An exposed phenylalanine on a helix of the archaeal sulfur reduction protein DsrE marks the site for this 65-residue minibinder. The site continues across the edge of a β-sheet to a hydrophobic helix on the other side. All structures here are model-generated, and effects on binding are predicted by scoring those interfaces, not measured.

Target sequence: MGNITIGILTRPYGSRNIAFVLKLSKAAVEKGHSVKLWLSADSTTVLKKNQHKYKKTFHFEDDIKELLEKGVEIVACESCVEMRGVTKEDLIEGVPMKTMTWFMEAALTADASLLIGEE

Starting binder: DDLRMWGRAFGLDPNDPEDRAILEDHIRRMREHEGQKNLFLSERDVEELMSEPKKVERFLDWIMN

The two are predicted to dock like this:
């Protein structure tokens, strides 16, 4: 029973990085850990609501909603979403916008802190 | 390496002296957090962890230990 903070900055498609973060978060919740997720840069687009599901493509909205229901704190980088023209109303319900200060504190105080990025 | 990756994540430029001081202090505080594992995972690391069903759970157990 511990706290894990995960930050991800990568493109949402073309790699399994987002899928890995979701899988790891589900496993952590199932083991009774507290999970905080920081999505920034291009990863923030994963947090938009009303995503269309197409055959043989990634679709993350349902997974995000499931994690929120399980008590995972999922946070969007405010400047990252604003820079991409994403408003608060465009985000999945329950996802607040925060600054990097939130992530810095979450990363400092957790028992484990992970950053997922491109090579 | 850690400076560049965490700097990007925190929105701090390690080449700017003011940002670098903030970044270095925060990374130092994270490292002084006893028992904390703080890791960067590349796309290649993720692919390795996703390559077998048990690897994600083993990784989780290790980082939370």
């Amino acid at each position: 029973m511990g706290n894990i903070t995960i930050g991800i900055l990568t493109r949402p498609y073309g790699s399994r990085n987002i899928a890995f973060v979701l899988k790891l978060s589900k496993a952590a919740v199932e083991k009774g850990h507290s999970v905080k997720l920081w999505l920034s840069a291009d990863s923030t687009t994963v947090l938009k609501k009303n995503q269309h599901k197409y055959k043989k493509t990634f679709h993350f909205e349902d997974d995000i909603k499931e994690l929120l229901e399980k008590g995972v704190e999922i946070v969007a980088c405010e400047s990252c979403v604003e820079m991409r023209g994403v408003t608060k109303e465009d985000l999945i319900e329950g996802v607040p916008m925060k600054t990097m200060t939130w992530f810095m504190e979450a990363a400092l105080t957790a028992d484990a802190s992970l950053l997922i990025g491109e090579e | 390496d850690d400076l560049r990756m965490w700097g990007r994540a925190f929105g701090l430029d390690p080449n700017d002296p003011e940002d670098r001081a903030i970044l270095e202090d925060h990374i130092r505080r994270m490292r002084e957090h006893e028992g904390q594992k703080n890791l960067f995972l590349s796309e290649r690391d993720v692919e390795e962890l996703m390559s077998e069903p048990k690897k994600v759970e083993r990784f989780l157990d290790w980082i939370m230990n």

The binder's short strand pairs with target S113, L115 and G117. Its first two helices cover target F103, M104, A107 and L108, while its other two cover that phenylalanine, F20, and nearby L24. Each variant is built on and compared with the reference, the best design so far. Residues belong to the binder unless marked as the target's.

## Variant 1: L60F

L60, in helix 4, rests against target L24, A27, A28, K31 and H33. Phenylalanine here is predicted to impair binding. The ring misses target A27, and V56 loses target L24, suggesting that this shallow surface accommodates leucine more easily.

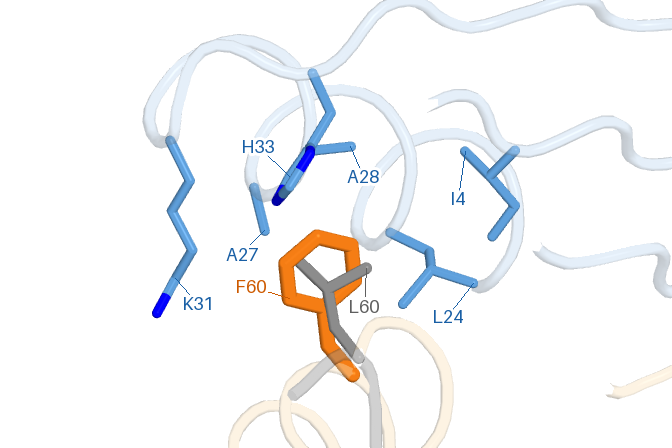
L60F beside target L24, A27, A28, K31 and H33, with the old side chain gray, the new one orange and target residues blue. Dashes in these pictures mark polar contacts in a single prediction; the text counts only contacts that most of the models share.

## Variant 2: S42G+E43D

Loop residue S42 touches target E119, while E43 in helix 3 forms a salt bridge with target R11 and touches target S15. Predicted binding stays about the same, so the reference stands. G42 makes little contact, and the shorter D43 trades the bridge for a possibly compensating hydrogen bond to target N17.

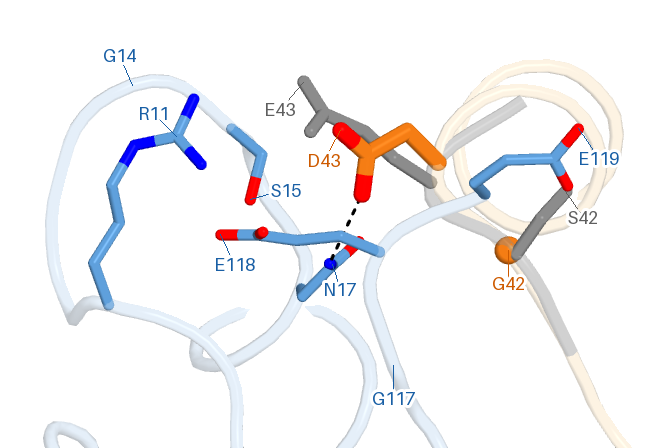
S42G+E43D near target R11, S15, N17 and E119.

## Variant 3: V56I

V56, in helix 4, lies against target F20, K23 and L24. Isoleucine makes no appreciable difference to predicted binding and is not kept. It meets the same residues, so its extra carbon apparently adds little.

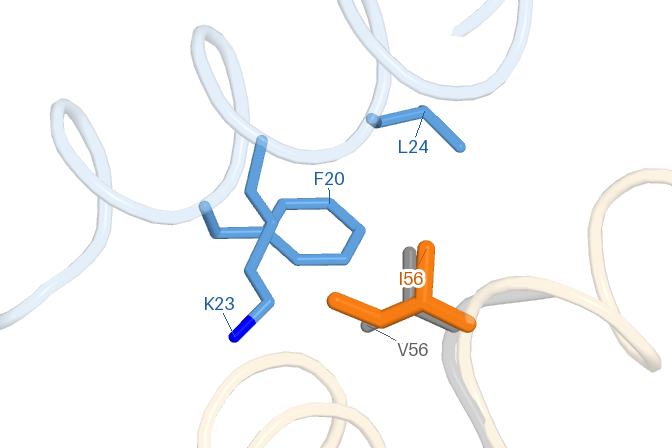
V56I with target F20, K23 and L24.

## Variant 4: H33R

The binder's H33, in a loop, touches target T109 and hydrogen-bonds to the backbone of target L108 and A110. Binding is predicted to be essentially unchanged, and histidine stays. Arginine adds a backbone bond to target T109, perhaps worth little at an exposed edge where water competes.

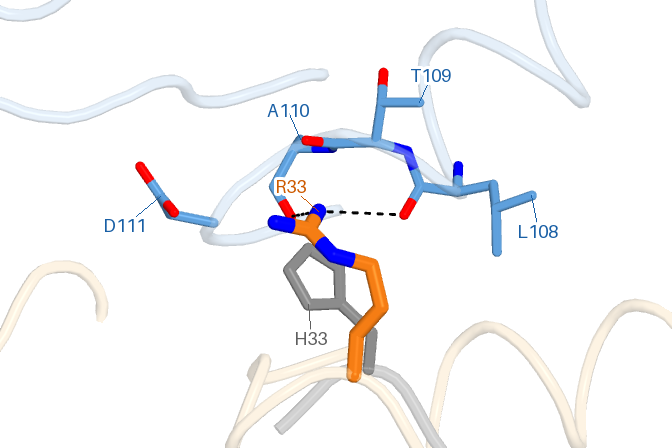
H33R beside target L108, T109 and A110.

## Variant 5: N38V+V46I

Strand residue N38 only grazes target S113, and V46 in helix 3 contacts target N17 and F20. Together the changes are predicted to impair binding. V38 lies along target S113, L114 and L115, and I46 adds target I116. However, A9 and F10 lose hydrophobic contacts, so a shift of helix 1 may outweigh the gains.

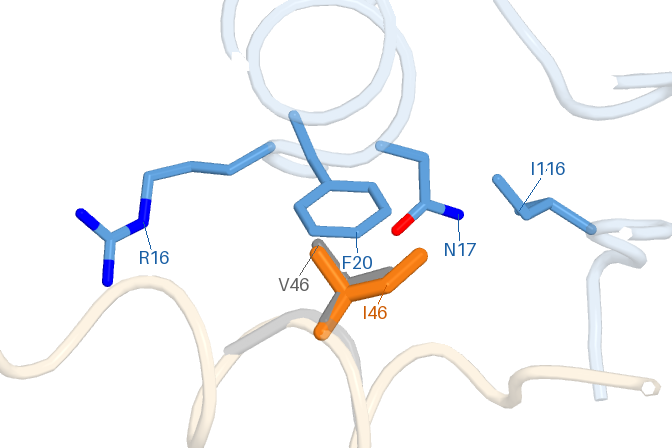
V46I with target N17, F20 and I116.

## Variant 6: W6S+H26V

W6, in helix 1, covers target F103 and L115. H26, in helix 2, contacts target M104 and L108 and hydrogen-bonds to the former's backbone. Shrinking both is predicted to impair binding. S6 has no stable contact and V26 reaches only target M104, probably leaving this greasy face underfilled.

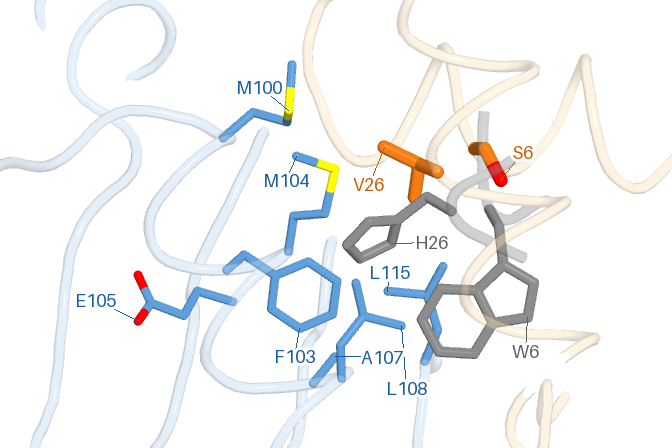
W6S+H26V over target F103, M104, L108 and L115.

## Variant 7: R8H+L12A

R8, in helix 1, brushes target L9, and loop residue L12 brushes target M100 and M104. Despite these marginal roles, the pair is predicted to impair binding. H8 settles against target L9 and A12 remains peripheral. Contacts lost by A9, F10 and H26 suggest an indirect effect.

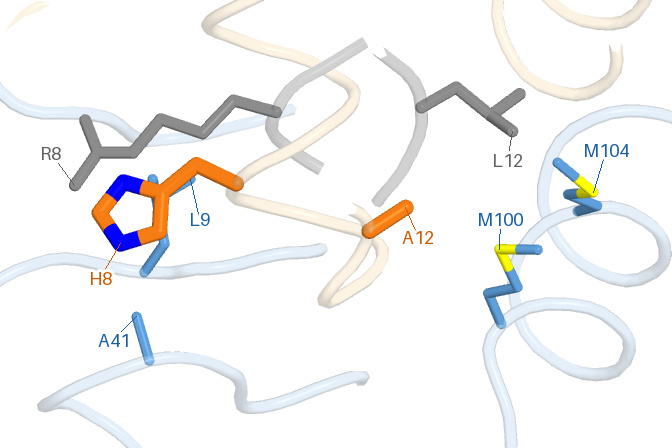
R8H+L12A near target L9, M100 and M104.

## Variant 8: Q36K+F40K

Loop residue Q36 touches target D111 and hydrogen-bonds to the backbone of target A107, L108 and A110. F40, on the strand, contacts target L115 and G117. Predicted binding holds level, and neither lysine is adopted. K36 preserves the backbone bonds, while K40 scarcely reaches target L115. The effects could be small or could cancel.

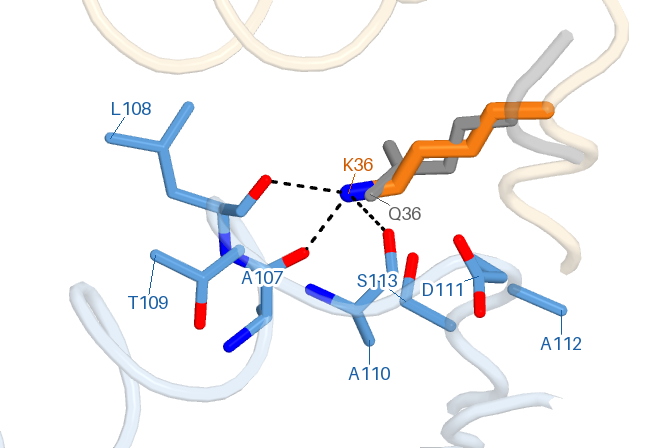
Q36K beside target A107, L108, A110 and D111.

## Variant 9: L39K+V46A

L39 pairs through its backbone with target S113 and L115 and lays its side chain on target L114. V46 contacts target N17 and F20. This variant is predicted to impair binding. K39 keeps its partners, but A46 loses target N17 and F59 loses target F20. A charge among hydrophobic residues or thinner packing could be responsible.

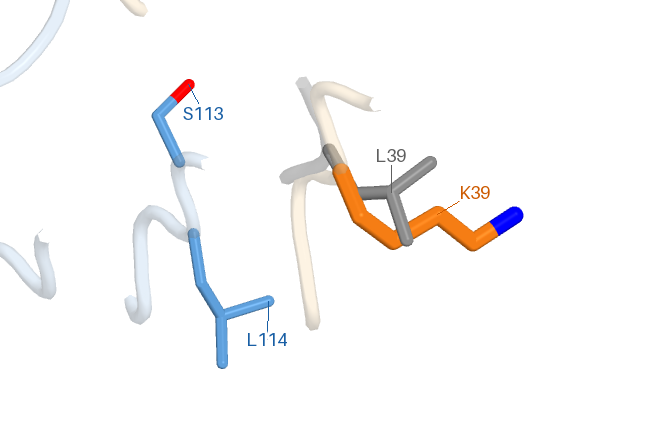
L39K with target S113 and L114.

## Variant 10: H26F+E47D

H26 contacts target M104 and L108, with a hydrogen bond to the former's backbone, and E47 in helix 3 forms a salt bridge with target R16. The pair is predicted to improve binding and becomes the reference. Both polar links disappear, but F26 spans target M104, A107 and L108. A nonpolar ring plausibly suits that patch, although D47 may also contribute.

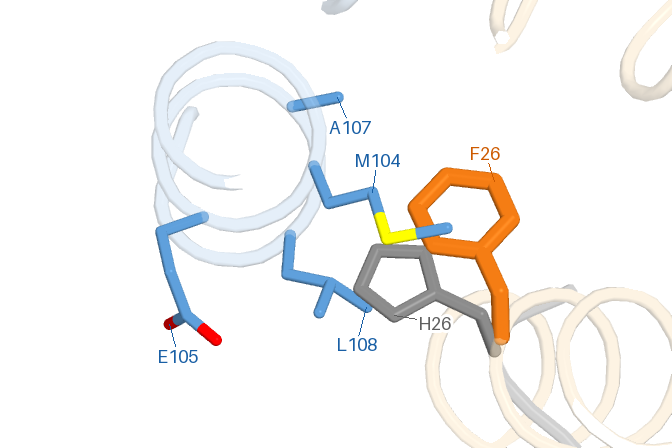
H26F against target M104, A107 and L108.

## Variant 11: N38P

In the new reference, N38 hydrogen-bonds to target S113. Proline is predicted to impair binding. It touches target L108 instead, while F26 and M30 both lose target A107. Its constrained backbone probably fits poorly within the pairing strand.

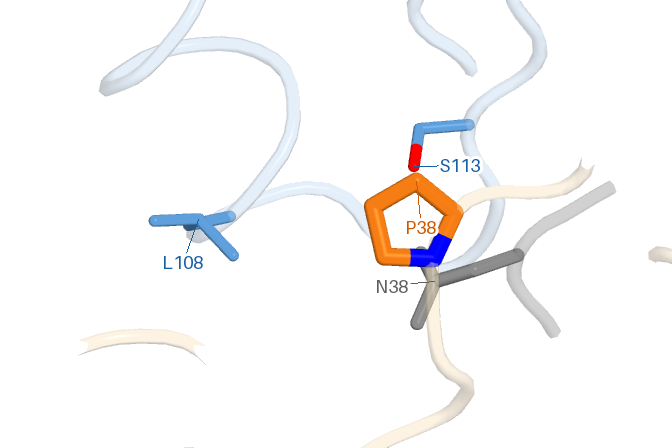
N38P near target L108 and S113.

## Variant 12: A9L

A9, in helix 1, sits against target L115. Enlarging it is predicted to impair binding. Leucine also reaches target G7, L9, W38 and F103 and hydrogen-bonds through the backbone to target S40. These gains do not explain the result, though crowding is possible.

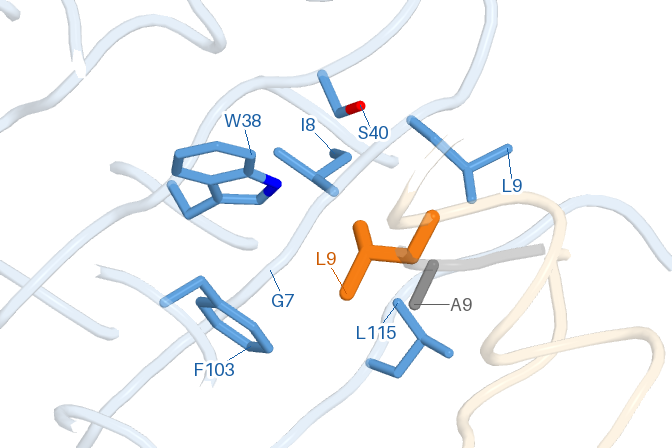
A9L among target G7, L9, W38, S40, F103 and L115.

## Variant 13: L60E+I63V

In helix 4, L60 contacts target L24, A27, A28 and K31, and I63 contacts target A112 and L114. Replacing both is predicted to impair binding. E60 retains only target L24, forming no salt bridge with target K31, and V63 shifts to target I4. Lost hydrophobic cover is the likely cause.

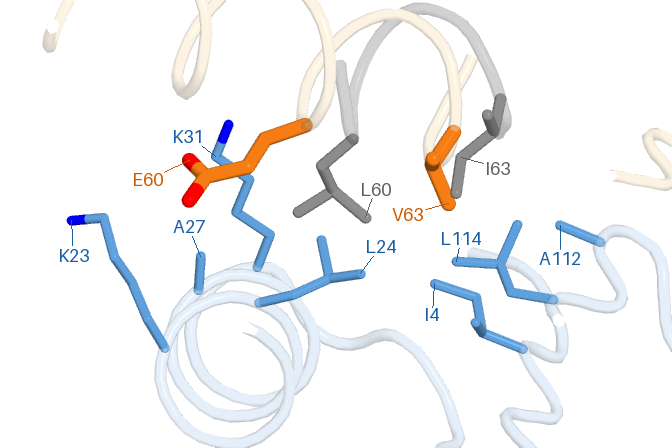
L60E+I63V near target I4, L24, A27, K31, A112 and L114.

## Variant 14: S42Q+V46Y

S42 touches target E119, and V46 now contacts target R16, N17 and F20. The combination is predicted to impair binding. Q42 hydrogen-bonds to the backbone of target E118 and Y46 adds target I116, yet V56 and F59 both lose target F20. The bulky tyrosine may be displacing its neighbors.

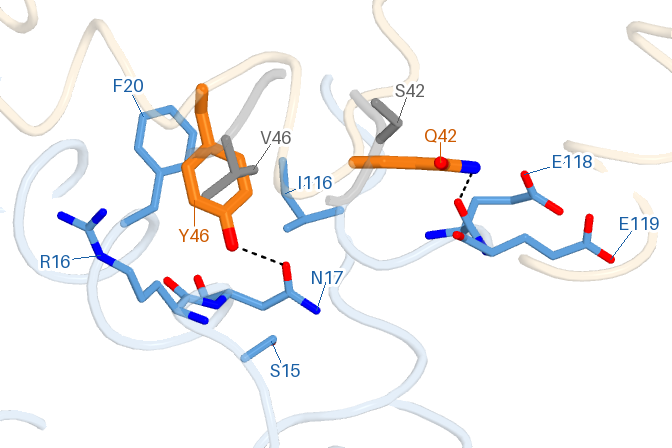
S42Q+V46Y with target R16, N17, F20, I116 and E118.

## Variant 15: Q36K

Q36 touches target A110 and D111 and hydrogen-bonds to the backbone of target A107 and A110. On its own, lysine is predicted to improve binding, and it joins the reference. The same bonds persist, so contacts alone offer no explanation. A positive charge may suit the backbone carbonyls at this helix end and the acidic target D111. In variant 8, F40K or the different background may have masked the benefit.

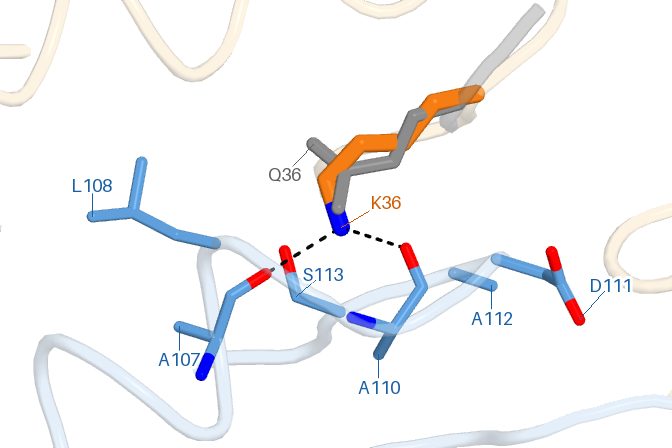
Q36K with target A107, A110 and D111.

## Variant 16: F10I

F10, in helix 1, contacts target M100, F103 and M104. Isoleucine leaves predicted binding much as it was and is not carried forward. It reaches all three, suggesting that hydrophobic bulk matters more here than aromaticity.

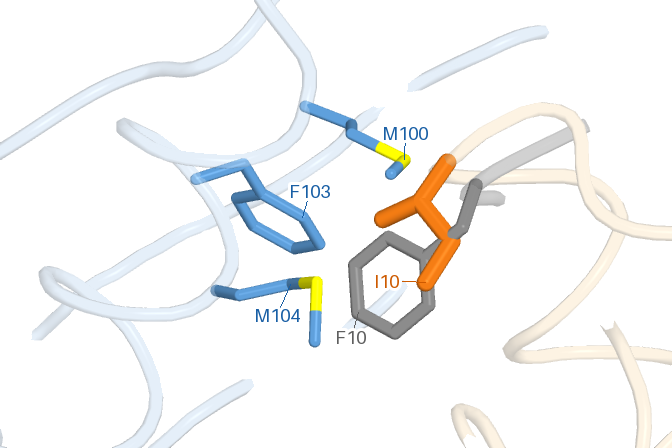
F10I against target M100, F103 and M104.

## Variant 17: K36S+V46Y

K36 hydrogen-bonds to the backbone of target A107 and A110 and touches target D111, while V46 contacts target R16, N17 and F20. These changes are predicted to impair binding severely. S36 loses both bonds and only skims target S113. Y46 keeps its partners and hydrogen-bonds to target N17. Serine is probably too short to cap the target helix, but tyrosine also featured in the setback of variant 14 and may share the blame.

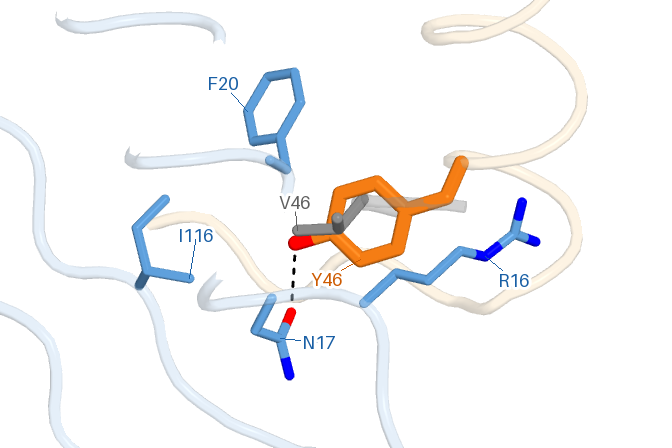
V46Y near target R16, N17 and F20, with the old binder laid onto the new pose.

## Variant 18: R8K

R8 now forms a salt bridge with target E119. With lysine, predicted binding hardly moves, so arginine remains. K8 loses the bridge and only brushes target L9, implying that this ion pair contributes little.

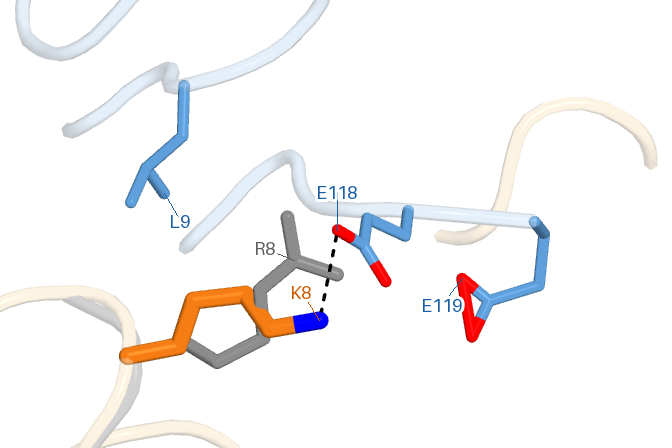
R8K near target L9, E118 and E119.

## Variant 19: F26Y+L49M

F26 spans target M104, A107 and L108, and L49 in helix 3 touches target F20. Though conservative, the changes are predicted to impair binding. Y26 loses target A107, while M49 still meets target F20. Either a hydroxyl on the nonpolar patch or methionine's greater flexibility could carry the cost.

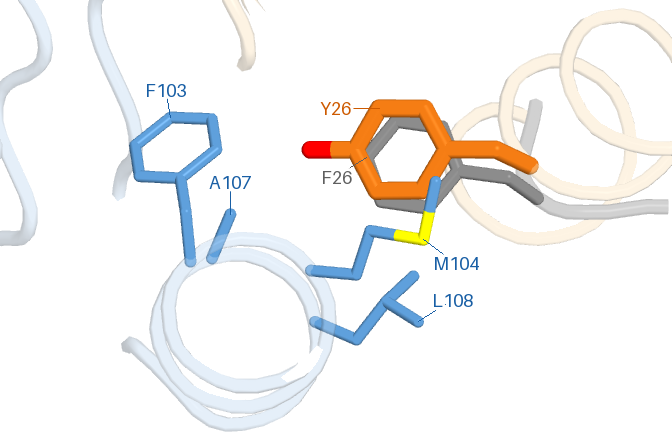
F26Y over target M104, A107 and L108.

## What the target wants

The best design carries H26F+Q36K+E47D. It is predicted to improve binding over the start, with a confidently modelled interface.

Final binder: DDLRMWGRAFGLDPNDPEDRAILEDFIRRMREHEGKKNLFLSERDVDELMSEPKKVERFLDWIMN

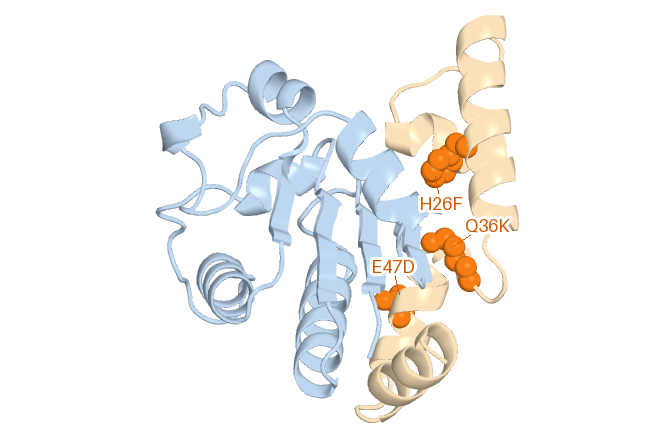
The whole final complex, with the target pale blue, the binder pale orange and side chains that differ from the start as orange spheres.

The predictions favor a strand paired with target S113, L115 and G117, with hydrophobic cover on both sides. Over the helix bearing target M104, they favor large nonpolar residues at binder positions 6, 10 and 26, though the evidence for 6 and 26 comes from paired changes. Position 9 does better with alanine than leucine. At the end of that target helix, lysine at binder position 36 is favored, reaching the backbone beside target D111.

Around target F20 and L24, the preference is for moderate aliphatic side chains: valine at binder position 46, valine or isoleucine at 56, and leucine at 60. Every replacement at 46 fares worse, although none is tested alone. L41, M50, F59 and M64 also carry this face but are never varied.

Salt bridges to target R11, R16 and E119 appear dispensable. The predictions argue against proline in the strand, extra bulk at 9 or 60 and, less certainly, charge at 39 or 60 and a short side chain at 36.